# Substitutions in a minibinder against a bacterial winged helix-turn-helix protein

The target is a winged helix-turn-helix domain-containing protein from bacteria.

Target sequence: MTFQRTGEDVKRQLRQKDLVLEHLKTGAPLTQDMSRELYGCRHVASRISELKKDGHIILSLRNDQGCSTYLLLSDEGGRE

Starting binder sequence: MSFEDLNPRQQRIVRRIVRAFRIFRDMNAGSGSSDEEIARTVIDSMRRQVSSKDVIAIARDLIAQA

The predicted pose of the binder on its target:
């Protein structure tokens, strides 16, 4: 098992994905810096990609400085 | 087609696109990006994820009024 990701790594990523989704469901924007500071998620783009694969509609926009902001456009209760 | 012709789920998506435009415009205040450039970026991003042409067209029209 020395060369494989631990169950803790998998659990952390799943927890971070859930936290990111819950943040976005409030309608609030999420930046990479916010995700790191609030949820310990340094690779928010990976979590966003996973959420998009789950069928969530998420807008991303980079500003002139290359910083991304994310917003959920699908309604978590309205995906039917 | 107009905003009022969309179903409630589509109306929510349009409102959130317009809100996203406002947030991104505010984030880019003073950066030199025009409202037109920001709107184009938002709409292009949404075209990759939203298949309804009516939702996209109505959102674009409402952003142009903002």
């Amino acid at each position: 098992m020395t060369f494989q990701r631990t169950g803790e790594d998998v659990k952390r990523q799943l927890r971070q994905k859930d936290l990111v989704l819950e943040h976005l469901k409030t309608g609030a924007p999420l930046t990479q810096d916010m995700s790191r500071e609030l949820y310990g998620c340094r690779h928010v783009a990976s979590r966003i990609s996973e959420l998009k694969k789950d069928g969530h509609i998420i807008l991303s926009l980079r500003n002139d400085q290359g910083c991304s902001t994310y917003l959920l456009l699908s309604d978590e209760g309205g995906r039917e | 087609m107009s905003f009022e012709d969309l179903n409630p789920r589509q109306q929510r998506i349009v409102r959130r696109i317009v809100r996203a435009f406002r947030i991104f415009r505010d984030m880019n205040a003073g950066s030199g990006s025009s409202d037109e450039e920001i709107a184009r970026t938002v709409i292009d991003s949404m075209r990759r994820q939203v298949s309804s042409k009516d939702v996209i067209a109505i959102a674009r029209d409402l952003i142009a009024q903002a």

All structures here are predicted, and every binding outcome is computed from the modelled interface rather than measured.

## Helix 2 near target Leu59 and Leu61

The first mutant, T41Q, replaces a binder threonine that rests against target Leu61. Carrying T41Q, the binder is predicted to be stronger than the starting design. Gln41 keeps that contact and adds a hydrogen bond to the backbone of target Arg62, while binder Ile17 and Phe24 pick up target Leu73 and Leu71, respectively. The benefit may owe as much to this wider packing as to the hydrogen bond. This mutant becomes the baseline.

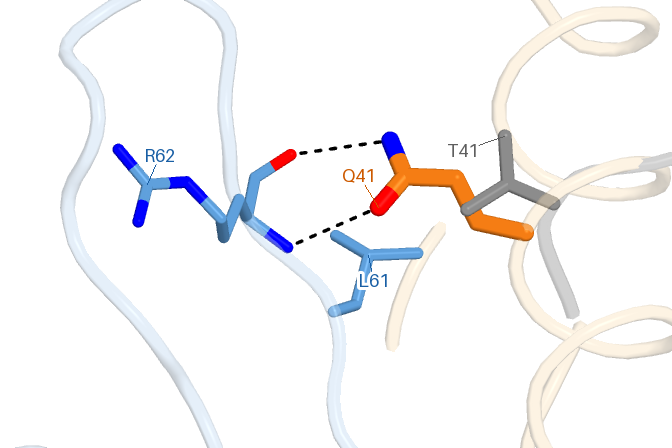
T41Q beside target Leu61 and Arg62, with the old side chain in gray, the new one in orange and target residues in blue. These views use one predicted model apiece and draw its polar contacts as dashes; a bond that most other predictions lack is treated as absent in the text.

V42Y alters a binder valine that only grazes target Leu59. In the model, it renders the binder less potent at binding the target, and it is not kept. Tyr42 lies against target Leu61, the pose shifts, and binder Phe24 loses target Leu59, Thr69 and Leu71. The ring probably needs more room than this site offers, and new contacts elsewhere do not compensate.

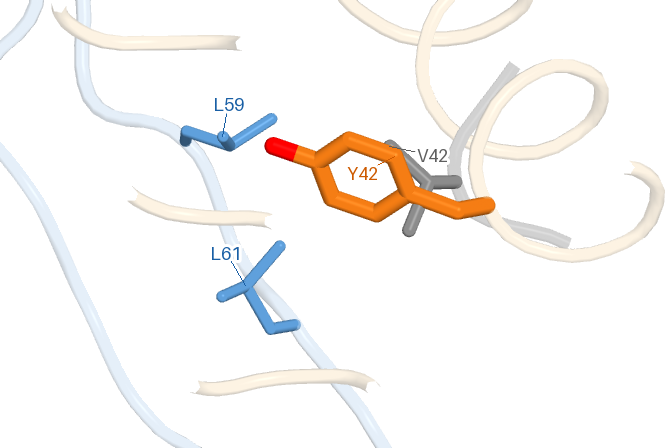
V42Y with target Leu59 and Leu61, the old binder superimposed on the new pose.

## Along helix 1

R12D reverses the charge of binder Arg12, which has no stable target partner in the baseline. No effect on affinity is expected, and Arg12 stays. Asp12 also finds no partner, which may explain the tolerance, although binder Val50 loses contact with target Ile57.

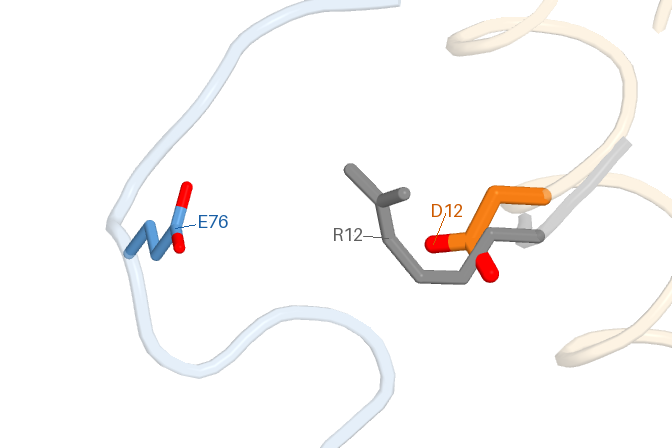
R12D shown with target Glu76.

I23Y enlarges a binder side chain that sits against target Pro29 and Leu71. With I23Y applied, predicted binding is reduced, so the baseline stands. Tyr23 retains only Pro29. Binder Phe24 and Met27 lose target Leu71 and Pro29, respectively, and binder Arg19 loses its hydrogen bond to the backbone of target Gly27. The bulky ring appears to unsettle its neighbors.

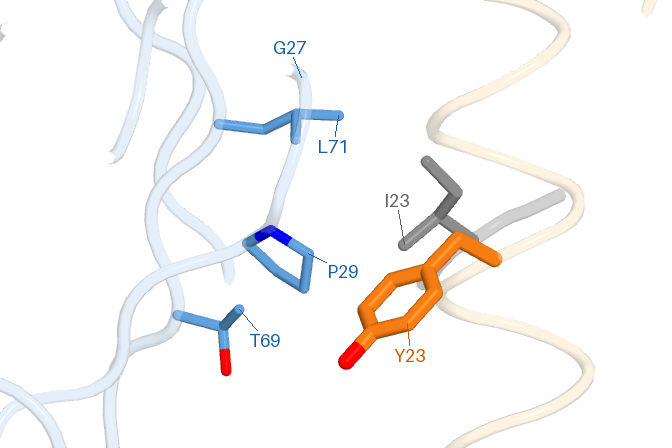
I23Y among target Gly27, Pro29, Thr69 and Leu71.

A20K puts lysine in place of binder Ala20, which lightly brushes target Leu59 and Leu71. Here the substitution sharply lowers computed binding and is dropped. The binder cannot be placed reliably, so its new contacts are unknown. A long, charged side chain plausibly fits poorly in a tight space between leucines.

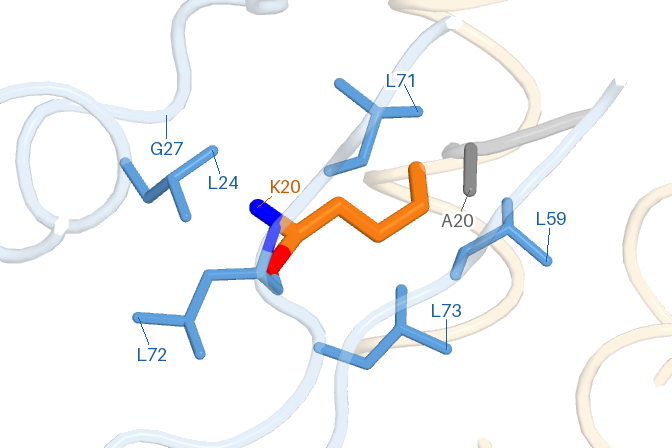
A20K with target Leu24, Gly27, Leu59, Leu71, Leu72 and Leu73.

N28V changes binder Asn28, in marginal contact with target Leu61 and Asn63. Predicted affinity after N28V stands level with that of the baseline, which is retained. Val28 skims the same residues, suggesting that polarity matters little at this edge of the interface.

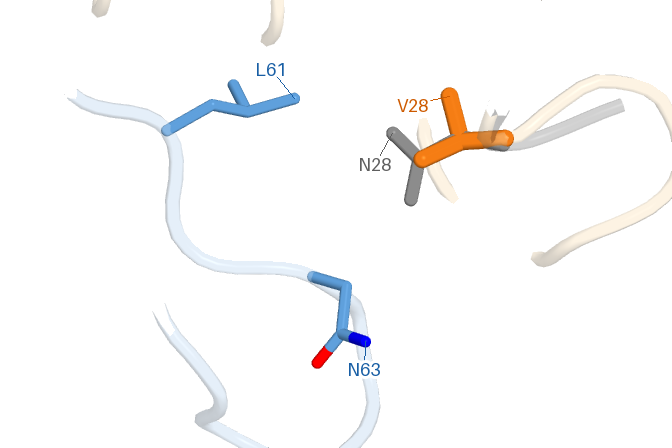
N28V next to target Leu61 and Asn63.

F24Y adds a hydroxyl to binder Phe24, whose ring lies across target Leu59, Leu61, Thr69 and Leu71. Carrying F24Y, the binder is predicted to be far stronger than the baseline, and the substitution is carried forward. Tyr24 keeps target Leu61 and Thr69, while binder Ala20 gains target Leu71 and binder Val42 gains target Leu61. Other contacts are lost, and the exchange does not clearly explain so large a gain. One possibility is that the hydroxyl offers a hydrogen-bonding group to nearby target backbone, though no such bond is evident in this model.

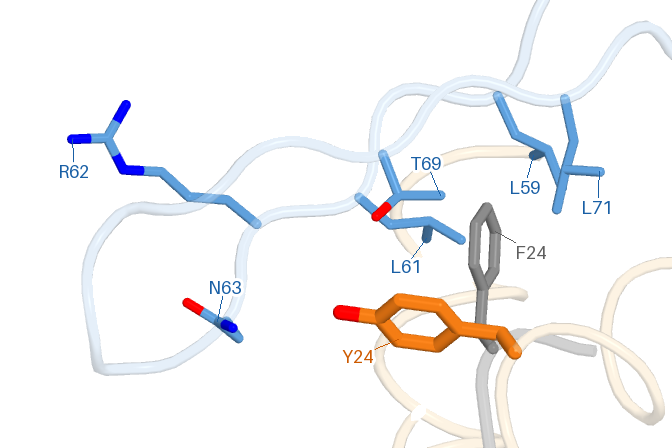
F24Y surrounded by target Leu59, Leu61, Arg62, Asn63, Thr69 and Leu71.

M27F replaces binder Met27, which leans on target Pro29 and Thr69. It renders the binder much less potent in predicted binding and is set aside. Phe27 keeps both partners and adds target Thr31, but binder Arg19 parts from target Gly27, and binder Ala20 from target Leu71. A rigid ring may stop the helix from settling as it does with flexible methionine.

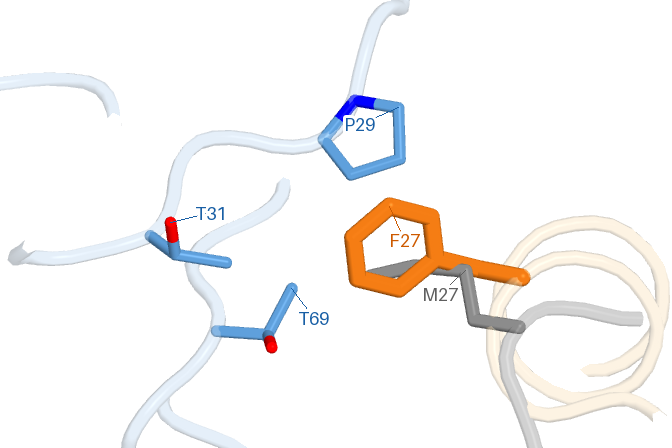
M27F against target Pro29, Thr31 and Thr69.

## The loop after helix 2 and the early turns of helix 1

S52R places arginine at binder Ser52, a loop residue with no persistent target contact. The expected effect on affinity is strongly detrimental, and Ser52 is kept. Arg52 does not engage the target either, and binder Tyr24 even gains a hydrogen bond to the backbone of target Asn63. The contacts do not explain this result; serine may help shape the binder's own loop.

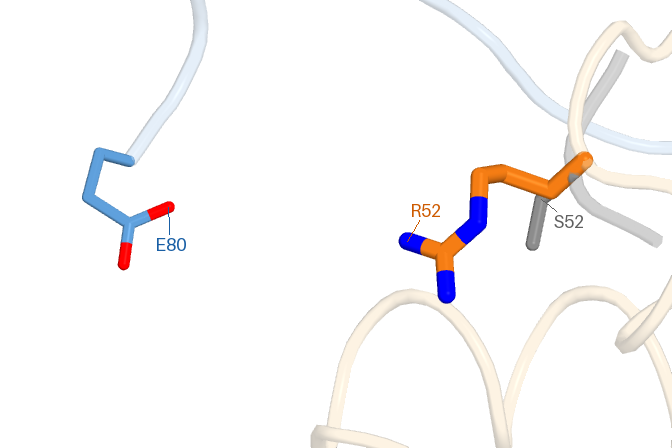
S52R shown with target Glu80.

I17A trims binder Ile17, which touches target Leu59 and Leu73 from helix 1. With I17A applied, modelled binding is enhanced, and this mutant becomes the baseline. Ala17 keeps only Leu73, and a salt bridge that the previous baseline makes between binder Arg12 and target Asp75 is lost. However, binder Arg16, Tyr24 and Gln41 gain or recover hydrogen bonds to the target backbone at Leu73, Asn63 and Arg62, respectively. The smaller side chain probably lets both helices seat more closely.

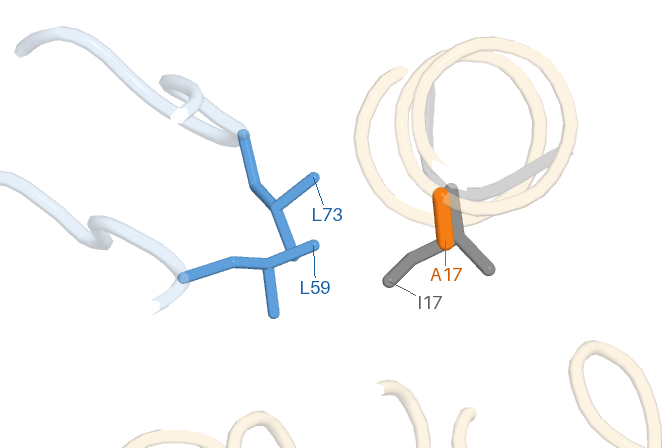
I17A beside target Leu59 and Leu73.

R9S shortens binder Arg9 in helix 1, which hydrogen-bonds to the backbone of target Gly77 and Arg79 and lies along target Arg79 and Glu80. Here the substitution keeps predicted binding steady and is not adopted. Ser9 makes no lasting contact, while the salt bridge from binder Arg12 to target Asp75 returns. That bridge may compensate, or the target's tail may simply contribute little.

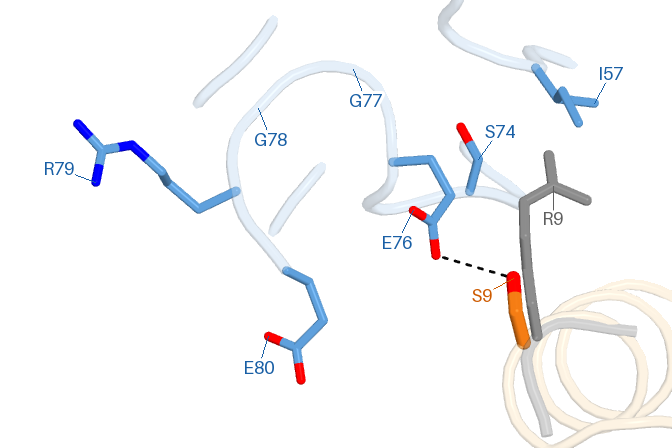
R9S with target Ile57, Ser74 and the tail from Glu76 to Glu80.

## Helix 2 along the target backbone

Q41D swaps binder Gln41, hydrogen-bonded to the backbone of target Arg62, for a shorter, acidic residue. Computed affinity after Q41D stands about level with that of the baseline, so Gln41 remains. Asp41 loses the bond and only grazes target Leu61, which suggests that the bond is dispensable in this background.

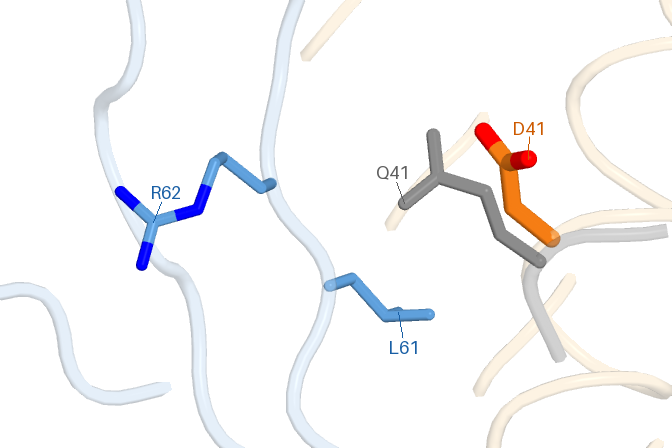
Q41D near target Leu61 and Arg62.

S45F replaces binder Ser45, which contacts target Leu59 and hydrogen-bonds to the backbone of target Ser60. Carrying S45F, the binder is expected to be far weaker than the baseline, and serine is retained. Phe45 spreads over target Ile57, Ile58, Leu59 and Leu73, but its ring cannot form the hydrogen bond. Binder Arg16 also loses its bond to target Leu73, and binder Ala17 its contact there. The ring likely intrudes where helix 1 would sit while leaving a backbone polar group unpaired.

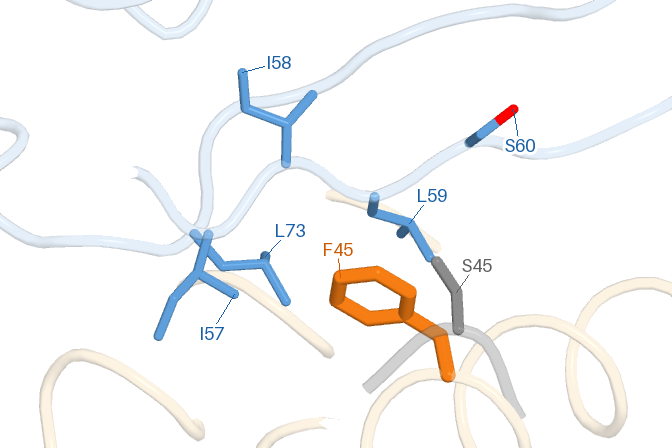
S45F among target Ile57, Ile58, Leu59, Ser60 and Leu73.

Q41M removes the amide through which binder Gln41 bonds to the backbone of target Arg62. By prediction, it renders the binder neither more nor less potent, and the baseline is unchanged. Met41 lies against target Leu61 and Arg62. Since glutamine, aspartate and methionine fare alike, the earlier gain may reflect removal of the beta-branched threonine more than any particular new contact.

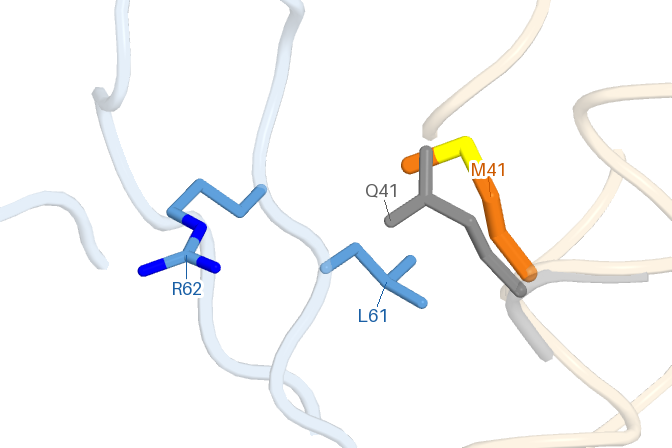
Q41M alongside target Leu61 and Arg62.

## Helix 1 near target Leu73 and Pro29

R16S shortens binder Arg16, which touches target Leu73 and hydrogen-bonds to its backbone. No effect on affinity is expected, and Arg16 stays. Ser16 makes both kinds of contact, so arginine's length and charge appear unnecessary.

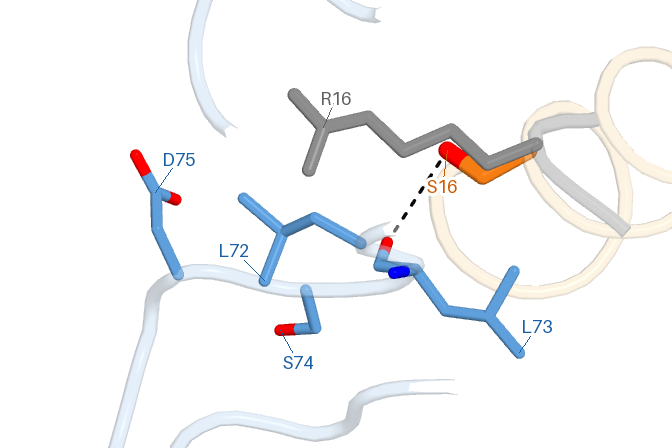
R16S with target Leu72, Leu73, Ser74 and Asp75.

I23V slightly shrinks binder Ile23, which spans target Pro29 and Leu71. With I23V applied, predicted binding is maintained, and the baseline keeps isoleucine. Val23 holds Pro29 but no longer reaches Leu71. Tyrosine loses that same contact, so its penalty more likely comes from bulk.

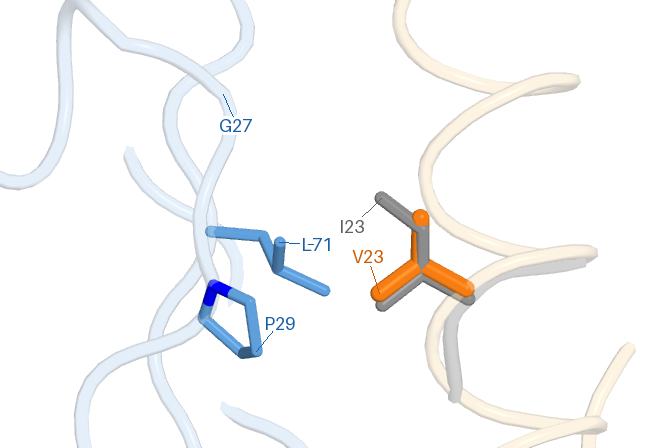
I23V beside target Gly27, Pro29 and Leu71.

## The whole interface

The best design overall combines T41Q, F24Y and I17A. It is predicted to bind far more strongly than the starting design, and its interface is modelled with confidence.

Final binder sequence: MSFEDLNPRQQRIVRRAVRAFRIYRDMNAGSGSSDEEIARQVIDSMRRQVSSKDVIAIARDLIAQA

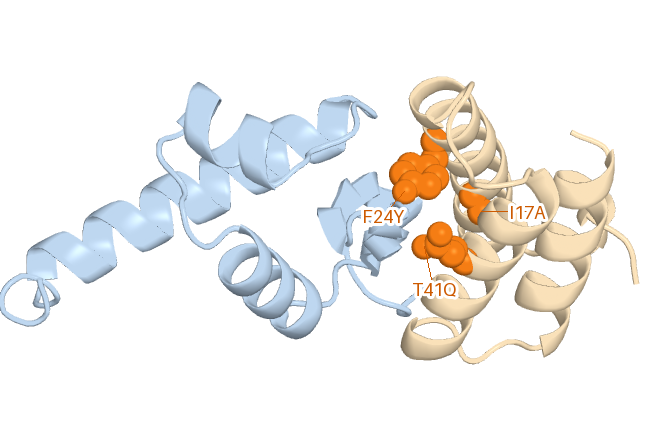
The final complex, with the target in pale blue, the binder in pale orange and the side chains changed by I17A, F24Y and T41Q as orange spheres.

The predictions favor a binder that lies close against the target's hydrophobic strands, at Ile57, Leu59, Leu61, Leu71 and Leu73, and hydrogen-bonds to the adjoining backbone. On binder helix 1, they favor small side chains at 17 and 20, isoleucine or valine at 23, and flexible methionine at 27. The largest predicted gain comes from Tyr24, which in the final model covers target Leu61 and Thr69 and bonds to the backbone of target Arg62 and Asn63.

On binder helix 2, they favor compact Val42 and small, polar Ser45, while glutamine, aspartate and methionine serve about equally at 41. Binder Met46, Gln49 and Val50 also contact the target but are not varied. Binder positions 9, 12, 16 and 28 each tolerate the substitution tried.

The changes to avoid in the binder are aromatic rings at 23, 27, 42 and 45, lysine at 20 and arginine at loop position 52. In these models, a close fit of both helices appears to matter more than the extra surface that a larger side chain can touch.